Mutations in a nanobody designed against isochorismatase from Hyphomicrobiales

Target, isochorismatase (possibly a single domain): MNTQPCPSATAPVSKEALRAQVRRFLDDDPADDDNLMDFGLNSIAAMQLVAEWKAARLDVNFVEFARCPTLDALWDLLKRKSMGDA

Starting nanobody, numbered sequentially rather than by an antibody scheme: EVQLVESGGGLVQPGGSLRLSCAASGGTSSRSAMGWFRQAPGKEREFVAAINTRSGNTAYADSVKGRFTISADNSKNTAYLQMNSLKPEDTAVYYCAKERAFLEFDWGQGTLVTVSS

Folding the sequences together gives this model.
């Protein structure tokens, strides 16, 4: 509920927030190690997610996304991007 | 292999409108996503808008929501980008993209859009 348009509205601050962002595009609830494409994630959804993350200064490209087909892998990628942020 | 031909770029004043077209030919991919990316001088190519031509689902970059509208005409294998309320920041080369596989695209040659008074 408290998702002000401010500072990191499009950047997930937790794995739970990432799950919610991705869930918008899925047919069902995946386990953290399920392949998201099997749950309905398509290229349009992936492009939208990457665009939201780039707007929040998380520089994820499509090649990196495509190599991370699970919530676990995406969360690790995003943590690495945010921790490496100077 | 698909061929993509963009058209509709040009010079326009701030607040003006342009419509870009991208005609696809030569491909046999069952993938339905087409879209637009743009690249300003000295910047990375960035996503603008995409449409699944079968379902009609769309996605937009935050910077263009409410101003740009993507659509498709399946009888012509063509996607359109209606760009309204243009700003100098929208100046870029606009590239059409057609999905070949998950997050893999074939690219057009680009069409220049310049927004300047």

All structures and binding effects described here are computed predictions, not measurements.

1. The first variant applies Leu103→Phe to the starting nanobody, the initial baseline. This CDR3 leucine lies against target Ser43, Ala46, Phe62, Phe65 and Ala66, and its backbone hydrogen-bonds to Ser43. The variant ranks far worse, and no reliable complex is predicted. Phenylalanine is also hydrophobic, but its rigid ring may be too bulky for the space.

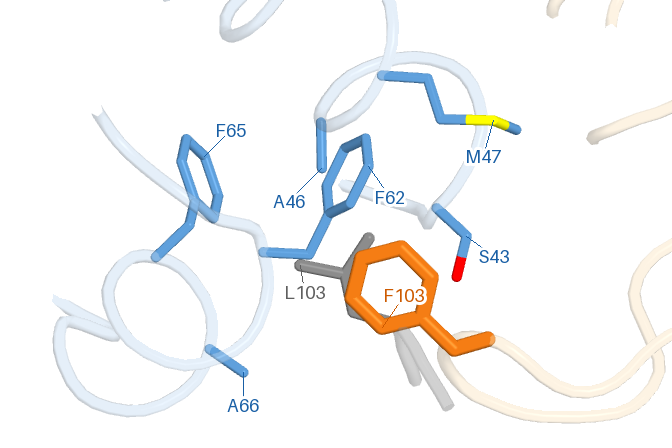
Leu103→Phe beside target Ser43, Ala46, Met47, Phe62, Phe65 and Ala66, with the old side chain gray, the new one orange and target residues blue. Only one of the repeated predictions is pictured each time, with dashes for its possible hydrogen bonds; a bond that most other predictions lack is treated as absent in the text.

2. Glu99→Ser shortens a CDR3 side chain that hydrogen-bonds to target Ser43. Predicted binding is sharply reduced, and the nanobody's placement becomes uncertain. Serine can form hydrogen bonds too, but it probably lacks the reach to replace the glutamate's carboxylate.

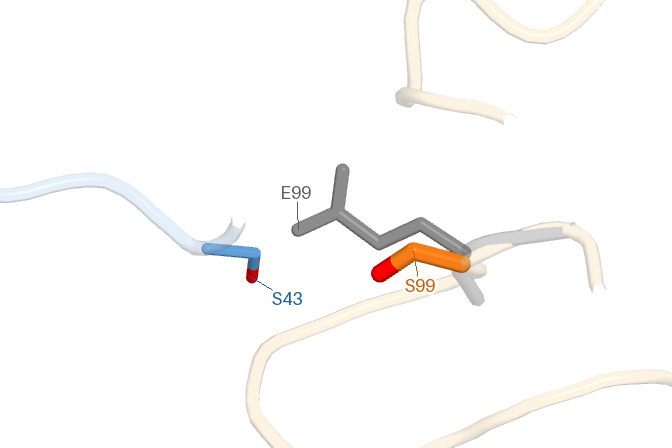
Glu99→Ser, superposed on the baseline pose, with target Ser43.

3. Leu103→Val puts a smaller residue at the CDR3 position that meets target Ser43, Ala46, Phe62, Phe65 and Ala66. Predicted affinity falls. Valine keeps the backbone hydrogen bond to Ser43 but packs only against Phe62. One carbon shorter and branched nearer the backbone, it appears unable to fill the hydrophobic space that leucine occupies.

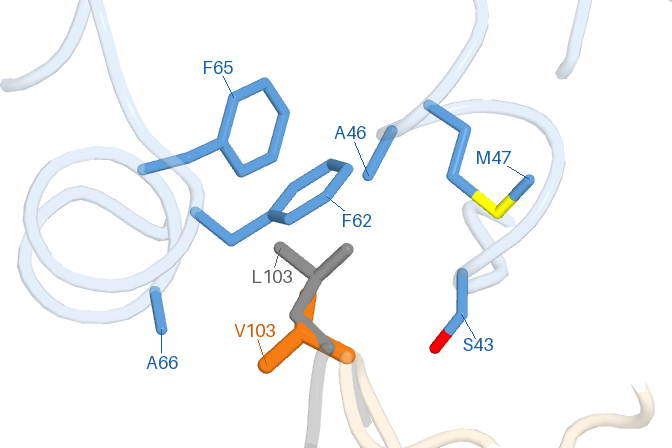
Leu103→Val with target Ser43, Ala46, Met47, Phe62, Phe65 and Ala66.

4. Phe105→Ser replaces a CDR3 ring that rests on target Met47 with a small polar group. The modelled interface deteriorates severely, leaving no dependable binding geometry. Methionine's flexible, sulfur-containing side chain sits well against aromatic rings, and serine probably leaves it poorly covered.

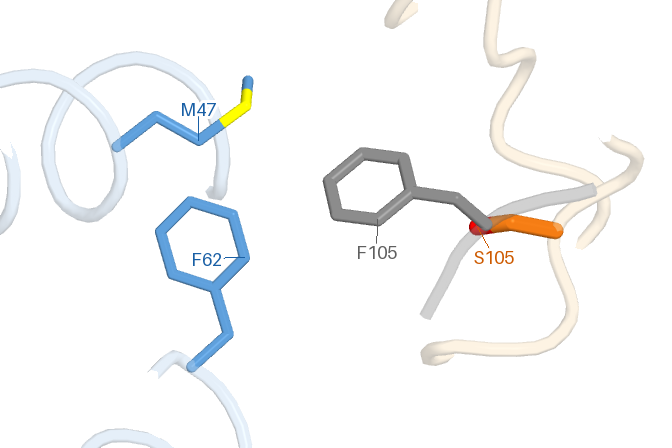
Phe105→Ser, superposed on the baseline pose, with target Met47 and Phe62.

5. Phe102→Leu alters a CDR3 residue in broad contact with target Met37, Asn42, Ser43, Ala46, Phe65 and Ala66. Predicted affinity is much lower, and the complex cannot be modelled with confidence. Hydrophobicity alone seems insufficient here, perhaps because spanning these residues takes a wide, flat ring.

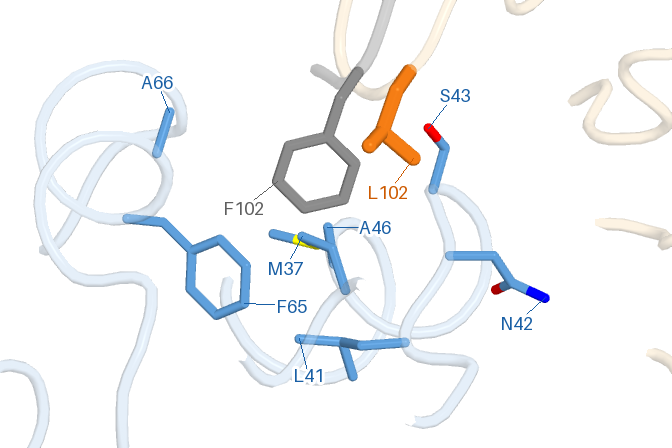
Phe102→Leu with target Met37, Leu41, Asn42, Ser43, Ala46, Phe65 and Ala66.

6. Phe105→Leu exchanges the CDR3 ring on target Met47 for an aliphatic side chain. This variant ranks far below the baseline and has no trustworthy bound structure. Since leucine is nonpolar, the result suggests that the ring's size or shape matters as well as its hydrophobicity.

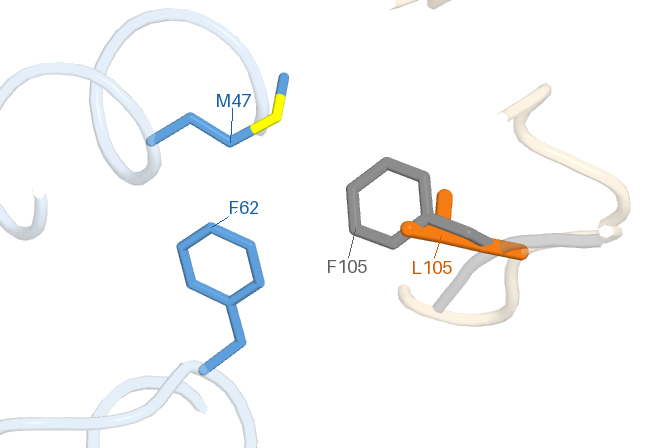
Phe105→Leu, superposed on the baseline pose, with target Met47 and Phe62.

7. Ala33→Val enlarges a CDR1 residue that contacts target Ile44. Predicted binding is improved, and this variant becomes the baseline. Valine keeps the Ile44 contact, and its extra methyl groups plausibly make a closer hydrophobic fit. Nanobody Ala59 and Leu103 now also reach target Met47, while the backbone hydrogen bond from Leu103 to target Ser43 is lost.

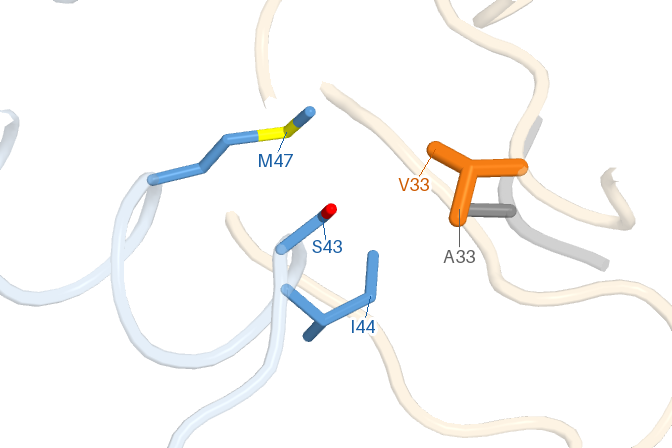
Ala33→Val with target Ser43, Ile44 and Met47.

8. Asn52→Val changes a CDR2 residue that only grazes target Ile44. Predicted affinity falls steeply, and no convincing complex emerges. So slight a contact does not explain the loss. Asparagine often supports loops through local hydrogen bonds, which valine's side chain cannot make, so the cause may lie within the nanobody.

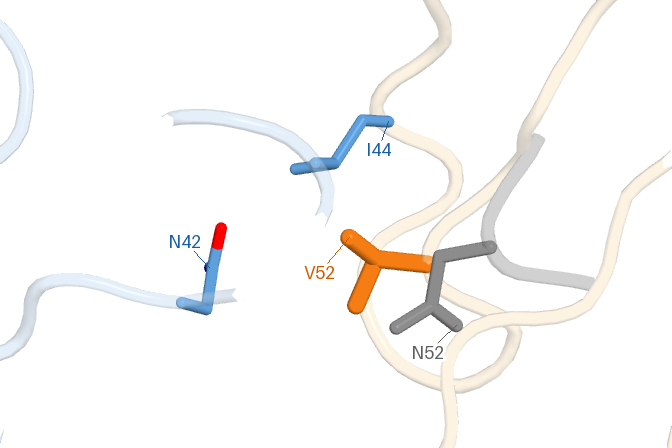
Asn52→Val with target Asn42 and Ile44.

9. Ile51→Val trims another CDR2 residue in marginal contact with target Ile44. Predicted binding is essentially unchanged, and the baseline keeps Ile51. Valine makes the same faint contact and has a similar branched, nonpolar shape, which probably explains the tolerance.

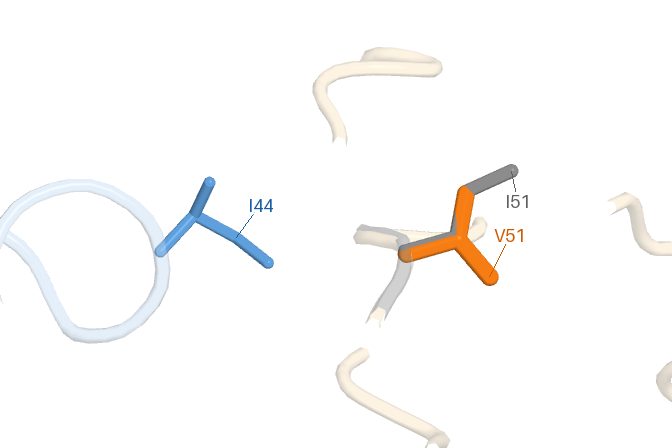
Ile51→Val with target Ile44.

10. Thr58→Pro acts on a CDR2 position that brushes target Ile44 and Gln48. The variant ranks much worse. Proline keeps only the light touch on Gln48, nanobody Asp62 loses contact with target Ala55, and the backbone of nanobody Leu103 regains its hydrogen bond to target Ser43. Proline restricts the backbone and lacks an amide hydrogen, so it may distort this stretch of the nanobody.

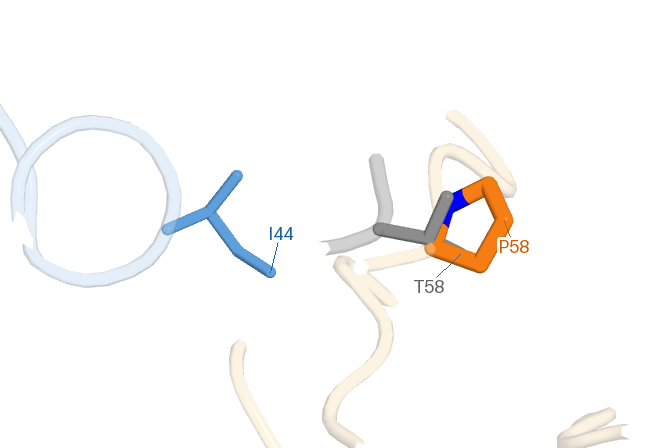
Thr58→Pro with target Ile44.

11. Thr58→Tyr places an aromatic ring at the same position, on the fringe of target Ile44 and Gln48. Predicted affinity is lower. Despite its size, tyrosine contacts both residues just as lightly. Nanobody Phe102 loses target Ala66, and the hydrogen bond between nanobody Leu103 and target Ser43 returns. The added bulk may nudge the nanobody without supplying useful packing.

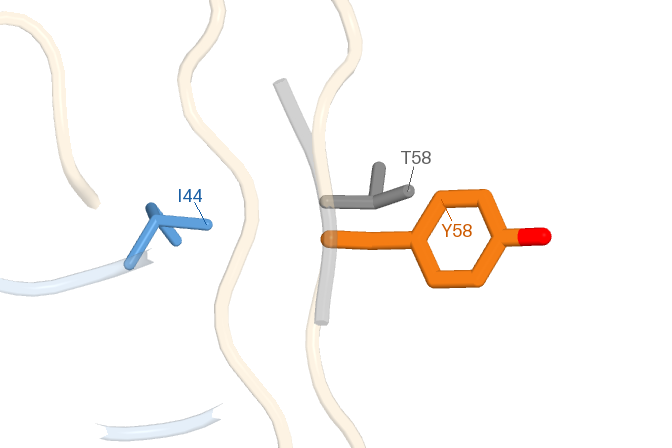
Thr58→Tyr with target Ile44.

12. Phe105→Leu is now applied to the Val33 baseline, where the ring contacts both Met47 and Phe62 of the target. Predicted binding is greatly reduced, and the bound arrangement is unresolved. Valine at position 33 evidently does not compensate for losing the ring.

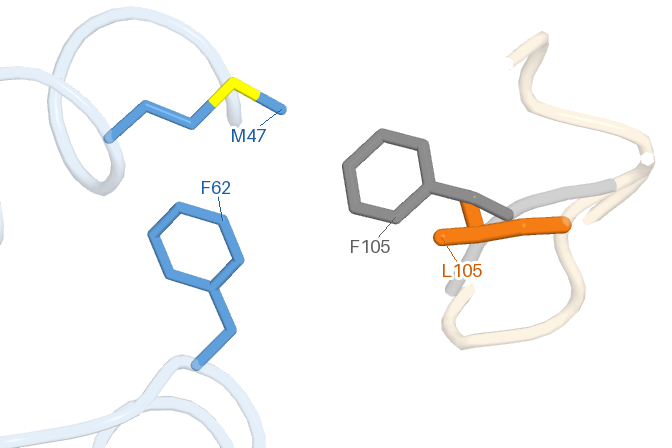
Phe105→Leu, superposed on the Val33 baseline pose, with target Met47 and Phe62.

13. Phe105→Trp puts a larger aromatic group in place of the ring on target Met47 and Phe62. The modelled interface deteriorates markedly. Tryptophan contacts Ser43 and Met47 but not Phe62. Nanobody Ala59 and Leu103 both lose Met47, although Leu103 recovers its backbone hydrogen bond to Ser43. The indole is probably too large to fit without disturbing the packing around the methionine.

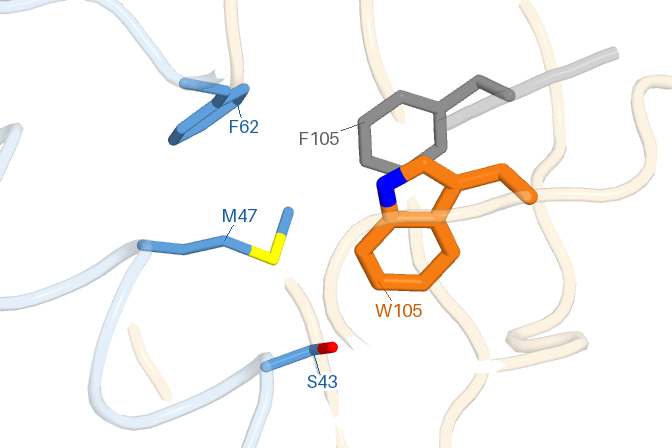
Phe105→Trp with target Ser43, Met47 and Phe62.

14. Ile51→Tyr introduces a ring at the CDR2 position that skims target Ile44. Predicted affinity drops substantially. The Ile44 contact stays marginal, and the hydrogen bond between nanobody Leu103 and target Ser43 reappears, so the contacts offer no clear explanation. This position usually faces the nanobody's core, which may accept the similarly shaped valine but not a bulky tyrosine.

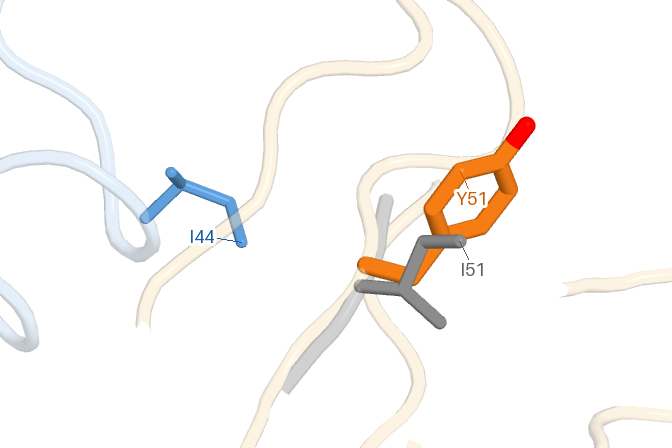
Ile51→Tyr with target Ile44.

15. Leu103→Val is repeated in the Val33 baseline, where leucine meets target Ser43, Ala46, Met47, Phe62, Phe65 and Ala66. It ranks far worse, with no well-defined complex. The loss is larger than in variant 3, possibly because the leucine now also covers Met47 and the baseline lacks the backbone hydrogen bond at this position.

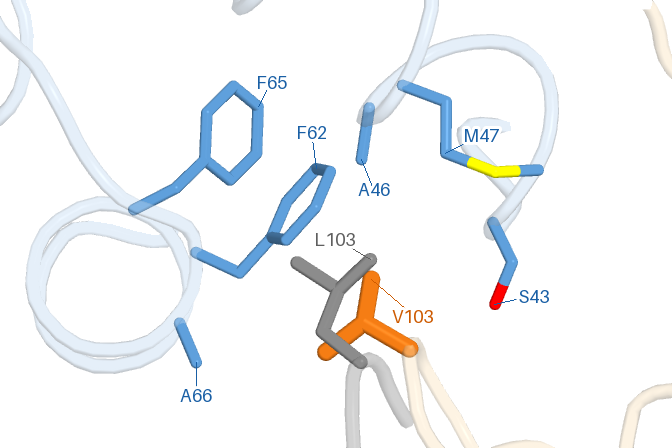
Leu103→Val in the Val33 baseline, with target Ser43, Ala46, Met47, Phe62, Phe65 and Ala66.

16. Leu103→Gly removes the side chain from that same, largely hydrophobic patch. Predicted affinity is far lower, and the nanobody has no reliable placement. Glycine presumably leaves a cavity and loosens CDR3. Together with the valine and phenylalanine results, this points to a narrow size preference at position 103.

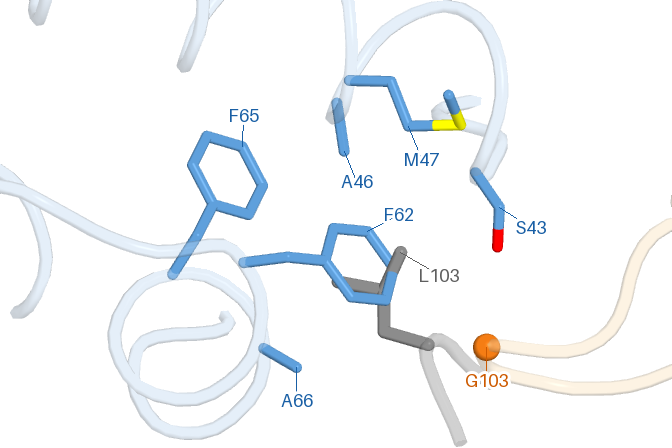
Leu103→Gly with target Ser43, Ala46, Met47, Phe62, Phe65 and Ala66.

17. Ala59→Gly deletes a CDR2 methyl group that sits against target Met47 and Gln48. Predicted affinity rises, and Gly59 joins Val33 in the baseline. Glycine itself only skirts target Ile44 and Gln48. Nanobody Phe37 gains contact with target Met47, and nanobody Glu44 forms a salt bridge with target Lys54, though it also approaches the like-charged target Asp59. Nanobody Phe47, Asp62 and Leu103 lose their contacts with target Phe62, Ala55 and Met47, respectively. Removing the methyl may let the framework settle more favorably against the target's helical surface.

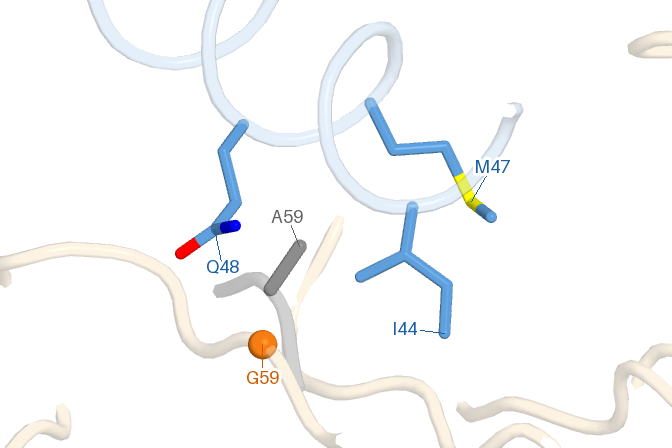
Ala59→Gly with target Ile44, Met47 and Gln48.

18. Val33→Leu lengthens the CDR1 side chain that contacts target Ile44. Predicted binding is strongly reduced, and the model gives no credible docked arrangement. The space beside Ile44 appears limited: alanine may underfill it, valine suits it, and leucine probably crowds it.

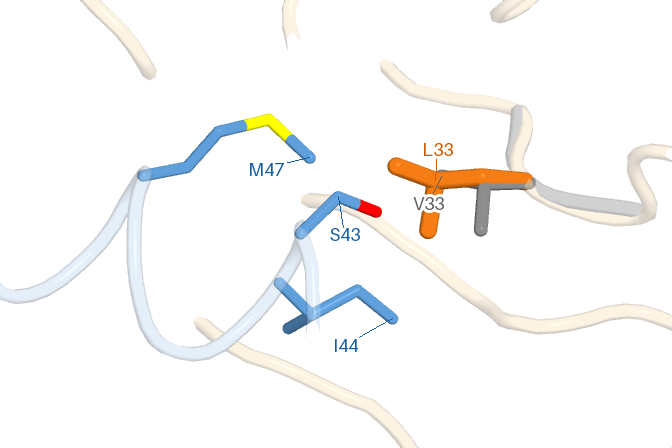
Val33→Leu, superposed on the baseline pose, with target Ser43, Ile44 and Met47.

19. Phe105→Tyr adds a hydroxyl to the CDR3 ring that lies against target Met47 and Phe62. The variant ranks far worse, and the nanobody shifts on the target. Tyrosine contacts Ser43 and Met47 but misses Phe62. Nanobody Glu44 loses its salt bridge to target Lys54, and nanobody Leu103 loses target Phe65. Nanobody Asp62 moves away from the like-charged target Glu52, which is not enough to compensate. The hydroxyl probably finds neither room nor a suitable partner in the original nonpolar site.

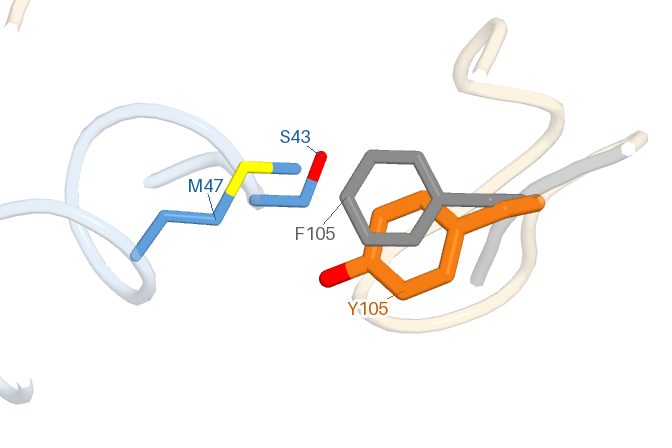
Phe105→Tyr, with the baseline nanobody superposed on the variant's pose, beside target Ser43 and Met47.

The best design overall is variant 17, which carries Ala33→Val and Ala59→Gly. It ranks far better than the starting nanobody, and its interface is predicted with confidence.

Final sequence: EVQLVESGGGLVQPGGSLRLSCAASGGTSSRSVMGWFRQAPGKEREFVAAINTRSGNTGYADSVKGRFTISADNSKNTAYLQMNSLKPEDTAVYYCAKERAFLEFDWGQGTLVTVSS

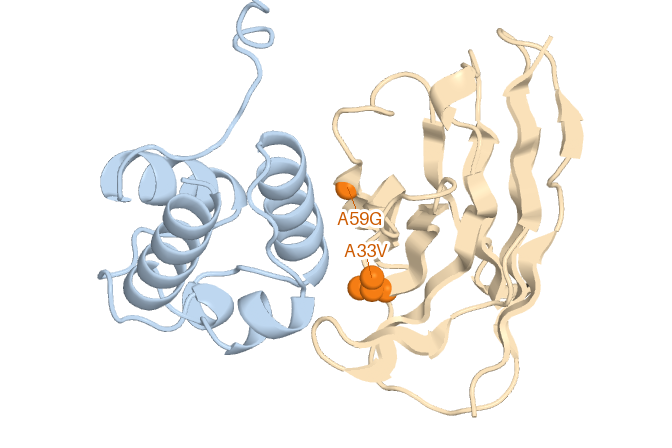
The whole final complex, with the target pale blue, the nanobody pale orange and side chains that differ from the start as orange spheres.

Against this target, the predictions favor closely fitted hydrophobic residues on the helical surface around Ile44, Met47 and Phe62. CDR3 carries much of the interface. It needs Phe102 over target Met37, Ser43 and Ala66, Leu103 against target Ser43, Ala46, Phe62 and Phe65, and Phe105 on target Met47 and Phe62. Its Glu99 supplies a long polar side chain that hydrogen-bonds to target Ser43. Outside CDR3, the models prefer a compact valine at position 33 against target Ile44, and glycine over alanine at position 59.

Other nanobody residues complete the modelled interface, although none of them is varied here. Phe37, Phe47 and Ala50 help enclose target Met47, the backbone of Tyr60 hydrogen-bonds to target Gln48, and Glu44 pairs with target Lys54. Like charges remain close together, with nanobody Glu44 near target Asp59 and nanobody Asp62 near target Glu52.

The predictions argue against shortening Glu99, replacing either CDR3 phenylalanine with leucine, enlarging Phe105, resizing Leu103 or putting leucine at position 33. They also disfavor valine at 52, tyrosine at 51, and proline or tyrosine at 58, even though these positions hardly contact the target. The backbone hydrogen bond from nanobody Leu103 to target Ser43 is a poor guide, since it appears in several lower-ranked variants and is absent from the final design. Overall, the models favor exact side-chain fit over added bulk or hydrophobicity.